Scientist: The target is small ribosomal subunit protein bS6 from Spirochaetota: MRTYEFVSIFNTKEDNYAVGLKAVKELLQKHGVEISSEEDMSDRQLAYPVKKEERGHYHLFVIKAAPESLVKIDEDLKLTPSVLKYLFVKQEK

The starting binder is a nanobody: QLQLVESGGGLVQAGGSMRLSCAASRNVENFWVGWHRQAPGKQRELVAKILLTAPRYADSVKGRFTISRDNTKNTVYLQMNSLKVEDTAVYYCAALDILTEEEYWGQGTQVTVSS

The predicted pose of the binder on its target:
Amino acid sequence: MRTYEFVSIFNTKEDNYAVGLKAVKELLQKHGVEISSEEDMSDRQLAYPVKKEERGHYHLFVIKAAPESLVKIDEDLKLTPSVLKYLFVKQEK
Amino acid sequence: QLQLVESGGGLVQAGGSMRLSCAASRNVENFWVGWHRQAPGKQRELVAKILLTAPRYADSVKGRFTISRDNTKNTVYLQMNSLKVEDTAVYYCAALDILTEEEYWGQGTQVTVSS
Repeated sequence: MRTYEFVSIFNTKEDNYAVGLKAVKELLQKHGVEISSEEDMSDRQLAYPVKKEERGHYHLFVIKAAPESLVKIDEDLKLTPSVLKYLFVKQEK
Repeated sequence: QLQLVESGGGLVQAGGSMRLSCAASRNVENFWVGWHRQAPGKQRELVAKILLTAPRYADSVKGRFTISRDNTKNTVYLQMNSLKVEDTAVYYCAALDILTEEEYWGQGTQVTVSS
């Protein structure tokens, strides 16, 4: 188990943040990931468009996960329509 | 292309304070931006970083160092208090673009803490 900082950026239109956040949390639970903390970082202007969107809703998780679980989570995130972009950064050292 | 320029390093006595600045050539609000350090003979290690309003600190500096930002100047600061001899290192500003996953590094600034 390792600690990761996991940033997710959601589509801001309609209810995509709420729907996307729920889907991401379900993906994390499905793969045995422990969420240590989370922070809603608000709707913000992107430095450049992502999937033709000029704004994104940022959400930061601190998670504990087995490194092999991240491979499967990455596959599932790529199929999650409300997620514009995401990044895992190993916390430390 | 992003350029990062550190300033504020130098010599300080143990127990003293120093503030480092990292000036970015453009807005880095959506980057993990922060500081790593490398002491002689040691591996480079994270000191502190910030994404938007979320700071993160290495355990060895918690309570002594504070990272902050001024987005109107594209600048990230590291306030270092209660400095110890083991804080002596070259301090590098580094930025990780969340959208491209590209990593950028400054040239480094020397911090020397004398006993």

How does it sit, numbering each chain sequentially?

Colleague: Its CDR loops cover the target's strands and a neighboring loop. Binder W32, L51, L52, L96, I98 and L99 supply packing, while salt bridges join E29 to target R44, K49 and R56 to target E5, and E101 to target K85. All structures and outcomes here come from predictions rather than measurements.

Scientist: What happens with L52D and T53W in the binder? L52 rests against target M41, R44 and Y58, while T53 grazes E39 and M41.

Colleague: Computed binding goes down sharply. D52 forms a salt bridge with target R44 but leaves Y58, and W53 meets target D40 and M41. The charge pair probably cannot replace leucine's packing.

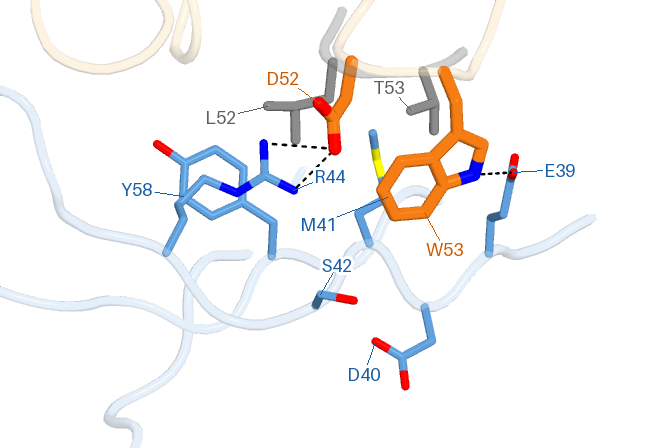
L52D and T53W near target M41, R44 and Y58, with old side chains gray, new ones orange and target residues blue. Dashes in these pictures mark polar contacts in a single prediction; only those that persist from model to model count as bonds in the text.

Scientist: And L96I with L99K? L96 touches target L87, and L99 touches Y48, V50 and K85.

Colleague: They come out far behind in the prediction. No reliable pose emerges, though lysine may suit this hydrophobic patch poorly, especially beside positive K85.

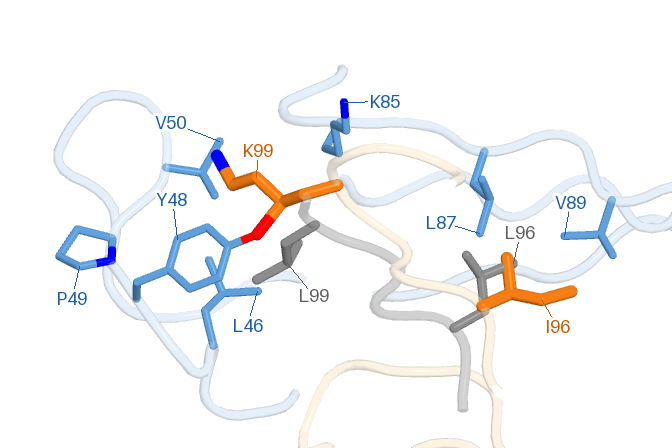
L99K and L96I with target Y48, V50, K85 and L87.

Scientist: E29 pairs with target R44, and W32 lies against target E5 and L60. What about E29V with W32M?

Colleague: The modelled interaction gets much weaker, and the binder's placement is uncertain. Losing either the salt bridge or the aromatic ring could be responsible.

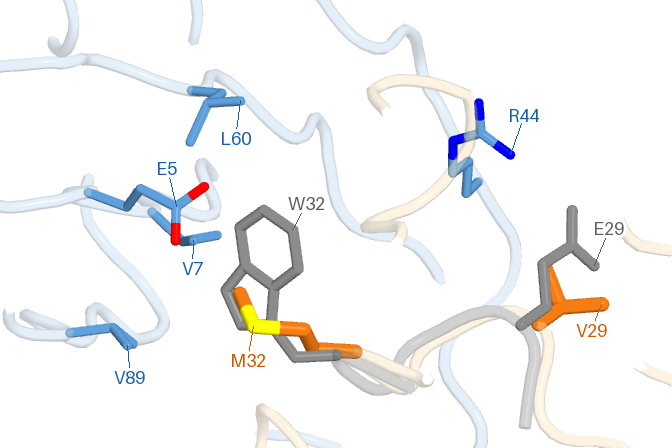
W32M and E29V with target E5, R44 and L60.

Scientist: How do N30D and P55T fare? N30 touches target Y58 and hydrogen-bonds to Q45's backbone; P55 has no lasting contact.

Colleague: This pair comes out ahead in the prediction and enters the parent sequence. D30 keeps Y58 but loses the hydrogen bond, and T55 finds no regular partner. The contacts don't explain the gain.

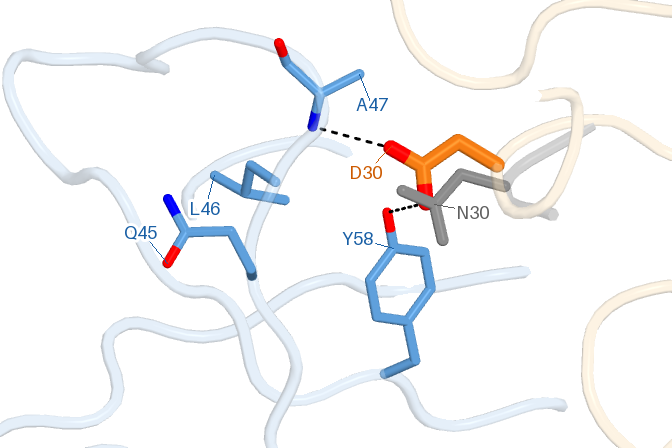
N30D beside target Q45 and Y58.

Scientist: What of K49V with L96F? K49 pairs with target E5, and L96 touches target L87.

Colleague: They are computed to be strongly unfavorable. V49 loses E5, and F96 shifts to target V89. Removing the salt bridge is a plausible cost, though both mutations may contribute.

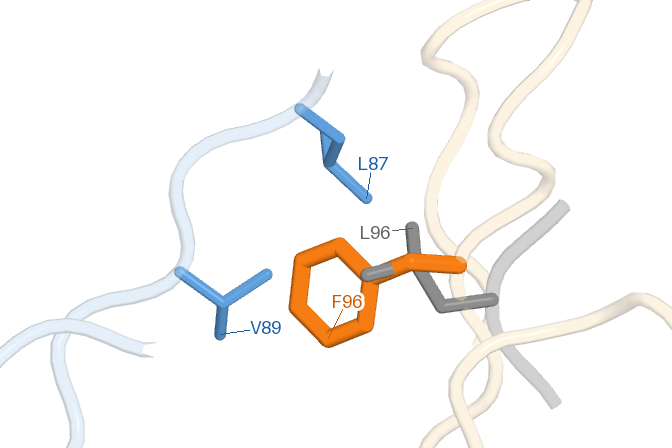
L96F beside target L87 and V89.

Scientist: Take L51W with L52V. Both leucines contact target M41, and L52 also reaches R44 and Y58.

Colleague: Computed binding falls a long way. W51 spreads over target V7, M41, Y58 and L60, but V52 keeps only M41, and binder E101 loses its salt bridge. Valine may be too short, or tryptophan too bulky.

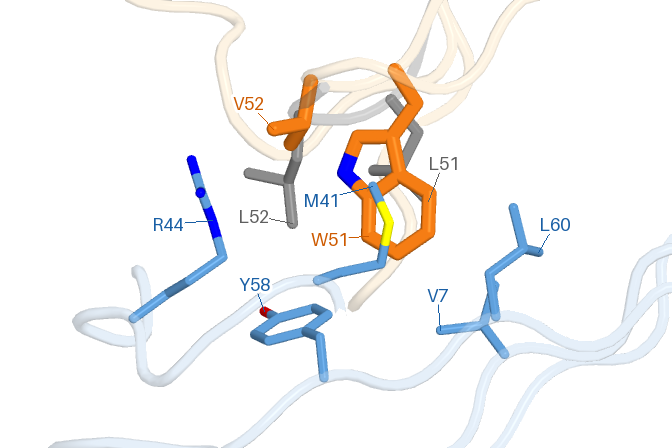
L51W and L52V among target V7, M41, Y58 and L60.

Scientist: And L51I with L99F? L51 touches target M41; L99 touches target Y48 and makes a backbone hydrogen bond to K85.

Colleague: The prediction puts them well behind. F99 adds target I9, L46 and V50, but I51 only brushes M41 and L60, and binder E101 again loses its salt bridge. The extra packing seems to displace existing contacts.

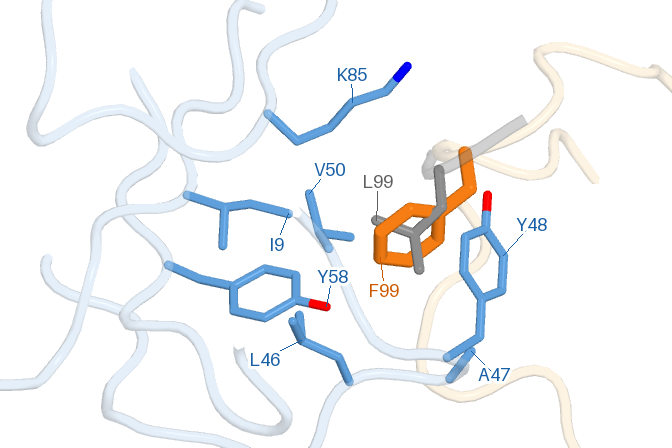
L99F among target I9, L46, Y48, V50 and K85.

Scientist: T53 now hydrogen-bonds to target E39, while D97 has no consistent partner. What do T53G and D97Y do?

Colleague: They greatly weaken the modelled interaction, leaving no trustworthy pose. Glycine removes the hydroxyl and may loosen CDR2, but tyrosine's effect cannot be separated.

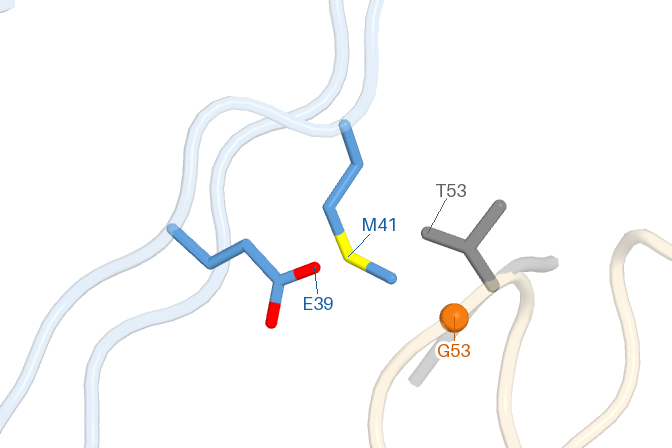
T53G near target E39 and M41.

Scientist: What about K49L and T53H, at the contacts with target E5 and E39?

Colleague: Computed binding drops steeply. H53 still bonds to E39 and adds target M41, whereas L49 merely rests against E5. That suggests the missing positive charge matters.

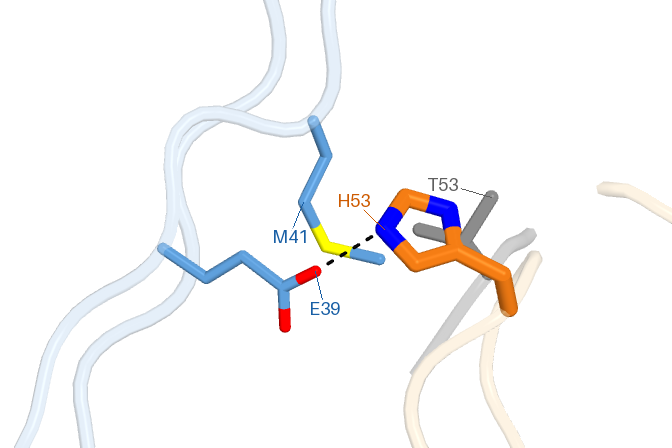
T53H near target E39 and M41.

Scientist: I98 touches target V7, and T100 touches target Y48. How does the trial of I98V with T100R go?

Colleague: The modelled interaction gets stronger, and both join the parent sequence. V98 contacts target V7 and L87, while R100 keeps Y48 and adds a backbone hydrogen bond to it. CDR3 may settle more snugly, through either mutation.

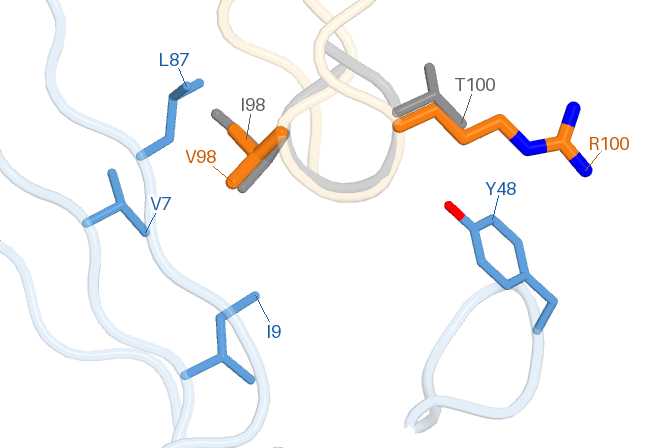
I98V and T100R with target V7, Y48 and L87.

Scientist: And R26K with A54L? R26 skims target A47, and A54 skims E39, M41 and L60.

Colleague: That design is computed to be far less favorable. K26 has no stable contact, and L54 presses against all three of alanine's neighbors. Binder L46 loses its backbone bond to target E92, so the added bulk may shift the nanobody.

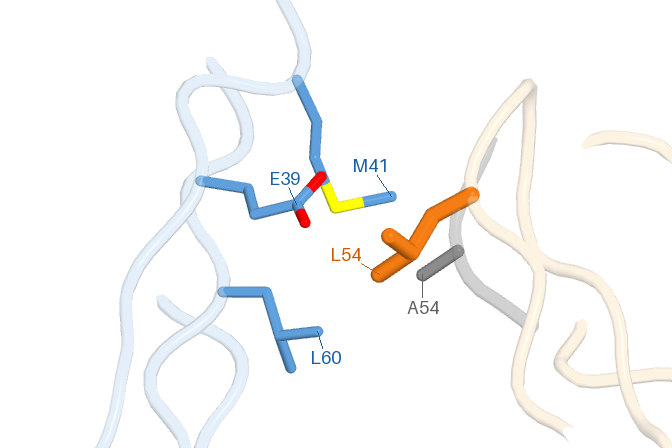
A54L among target E39, M41 and L60.

Scientist: What happens with K49S and R100Y, where the parent sequence holds target E5 and Y48?

Colleague: Computed binding goes down heavily. Y100 preserves the Y48 contacts, but S49 offers E5 only a hydrogen bond. As with valine and leucine, losing lysine's charge is a likely cost.

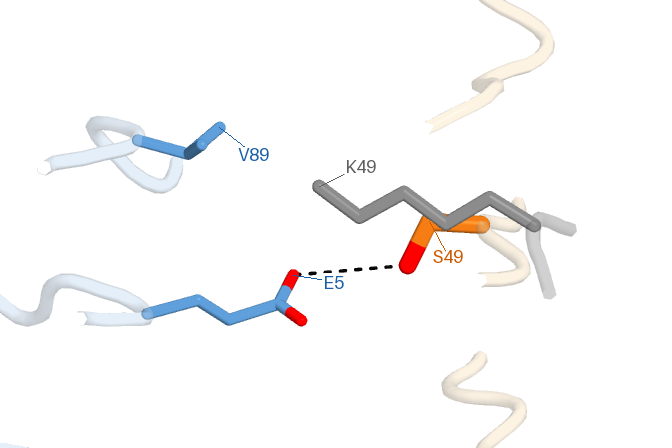
K49S near target E5 and V89.

Scientist: W32 lies against target E5 and L60, and T53 bonds to target E39. What about W32H with T53Y?

Colleague: They finish far behind in the prediction, without a dependable pose. Histidine may cover too little surface, or tyrosine may crowd the E39 site.

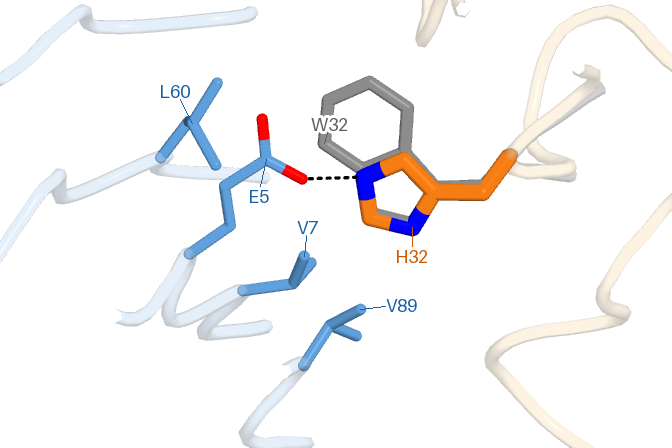
W32H with target E5, V7 and L60.

Scientist: And R56L with V98W? R56 forms a salt bridge with target E5; V98 sits against target V7 and L87.

Colleague: The modelled interaction becomes far weaker, and its geometry is unresolved. Lost charge and excess bulk are both possible causes.

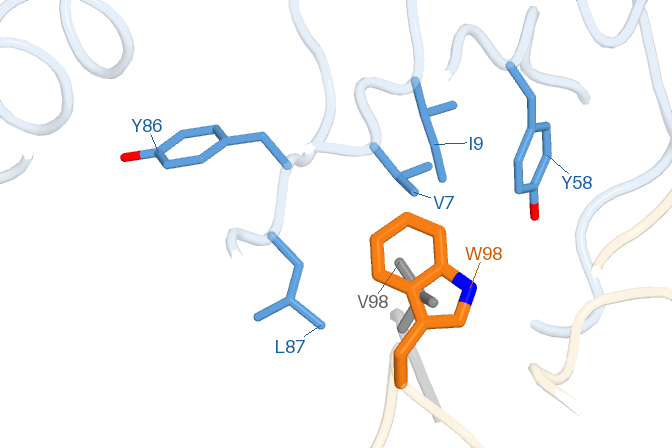
V98W with target V7, I9 and L87.

Scientist: How about W32Y with L52I? W32 contacts target E5 and L60, and L52 contacts M41, R44 and Y58.

Colleague: Computed binding goes up, so the parent sequence takes both. Y32 lies against target E5 and V7 and hydrogen-bonds to E5, while I52 keeps leucine's partners. A ring with a hydroxyl plausibly suits this partly polar patch, although neither mutation is tested alone.

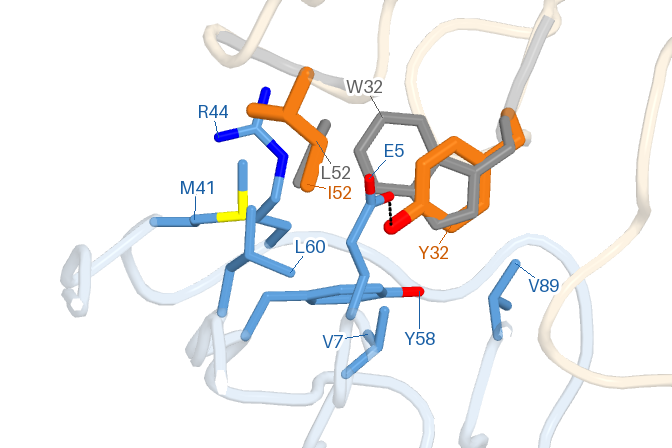
W32Y and L52I with target E5, V7, M41, R44 and Y58.

Scientist: L51 touches target M41, and R100 touches target Y48. What do L51V and R100Y give?

Colleague: A large fall in computed binding, with no convincing placement. Valine may lack leucine's reach, but Y100 also appears in an earlier unfavorable pair, so the cause is unclear.

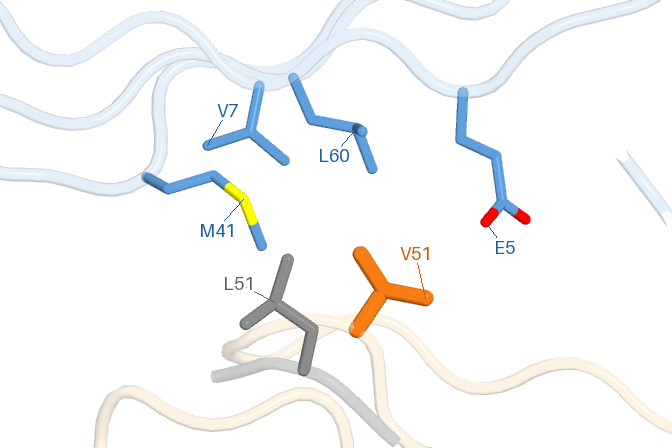
L51V near target V7, M41 and L60.

Scientist: And L51W with R56T? L51 sits on target M41, while R56 now touches target Q91 and bonds to E92's backbone.

Colleague: This trial comes out far behind in the prediction. W51 again spreads widely, and T56 trades the E92 bond for one to target E5. Binder D30 loses target Y58, hinting that tryptophan's bulk disturbs neighboring contacts.

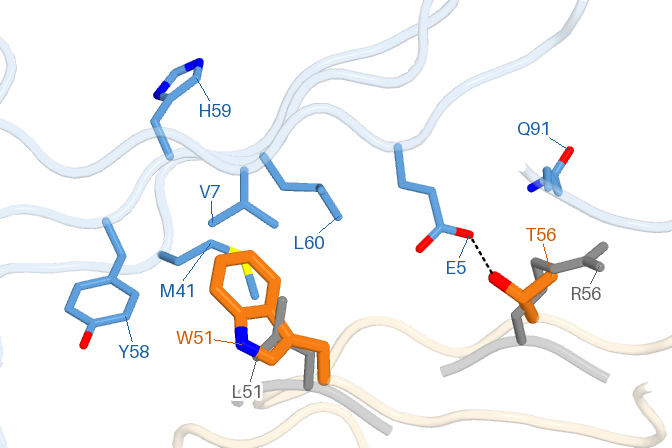
L51W and R56T with target E5, M41, Y58 and Q91.

Scientist: What of R56D with V98M? R56 holds target Q91 and E92, and V98 holds V7 and L87.

Colleague: The pair is computed to be unfavorable. M98 adds target I9, but D56 puts a negative charge near target E5. Repulsion may outweigh the added packing.

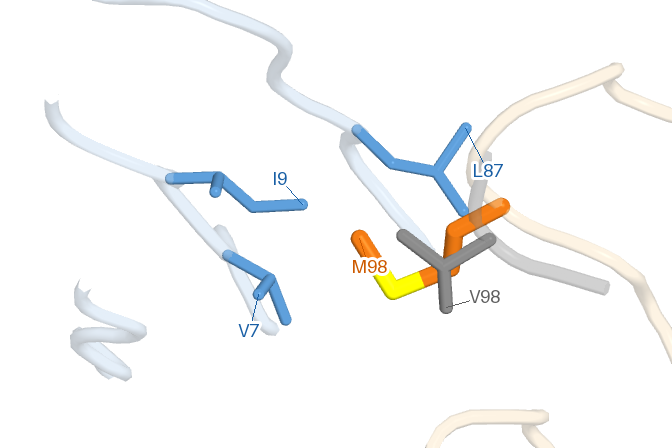
V98M among target V7, I9 and L87.

Scientist: And I52Y with R56Q? I52 covers target M41, R44 and Y58, and R56 has those same Q91 and E92 contacts.

Colleague: The modelled interaction weakens markedly. Q56 preserves arginine's contacts, while Y52 exchanges target Y58 for E39. The ring may fit poorly, or arginine's charge may matter even without a salt bridge.

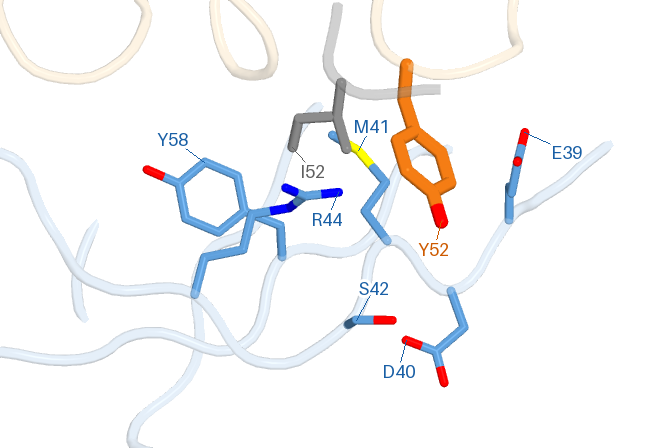
I52Y among target E39, M41, R44 and Y58.

Scientist: Which design is best overall?

Colleague: The one carrying N30D, W32Y, L52I, P55T, I98V and T100R. It comes out far ahead of the start in the prediction, with a confidently modelled interface: QLQLVESGGGLVQAGGSMRLSCAASRNVEDFYVGWHRQAPGKQRELVAKILITATRYADSVKGRFTISRDNTKNTVYLQMNSLKVEDTAVYYCAALDVLREEEYWGQGTQVTVSS

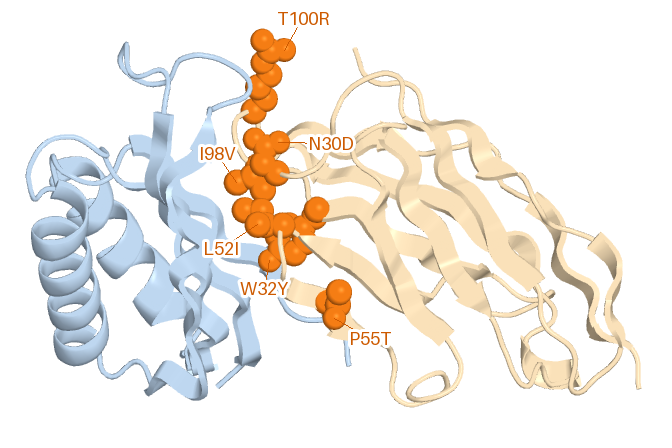
The final complex, with the target pale blue, the binder pale orange and side chains that differ from the start as orange spheres.

Scientist: What does this target want from a binder?

Colleague: The predictions favor medium-sized aliphatic side chains across the strands: binder L51 and I52 on target M41, with I52 also reaching R44 and Y58, and binder L96 and V98 on target L87. Binder L99 fits among target L46, Y48, V50 and K85, with binder R100 also against Y48.

Around that packing, they favor complementary polar groups: binder K49 and Y32 for target E5, E29 for target R44, E101 for target K85, D30 for target Y58, T53 for target E39, and R56 for the backbone of target E92.

They disfavor designs that remove the binder's positive charge at 49 or 56, put aspartate at 52 or lysine at 99, or add large rings at 51, 52, 53, 96, 98 or 99, even when new contacts appear. Because the mutations come in pairs, each single-position preference remains an inference.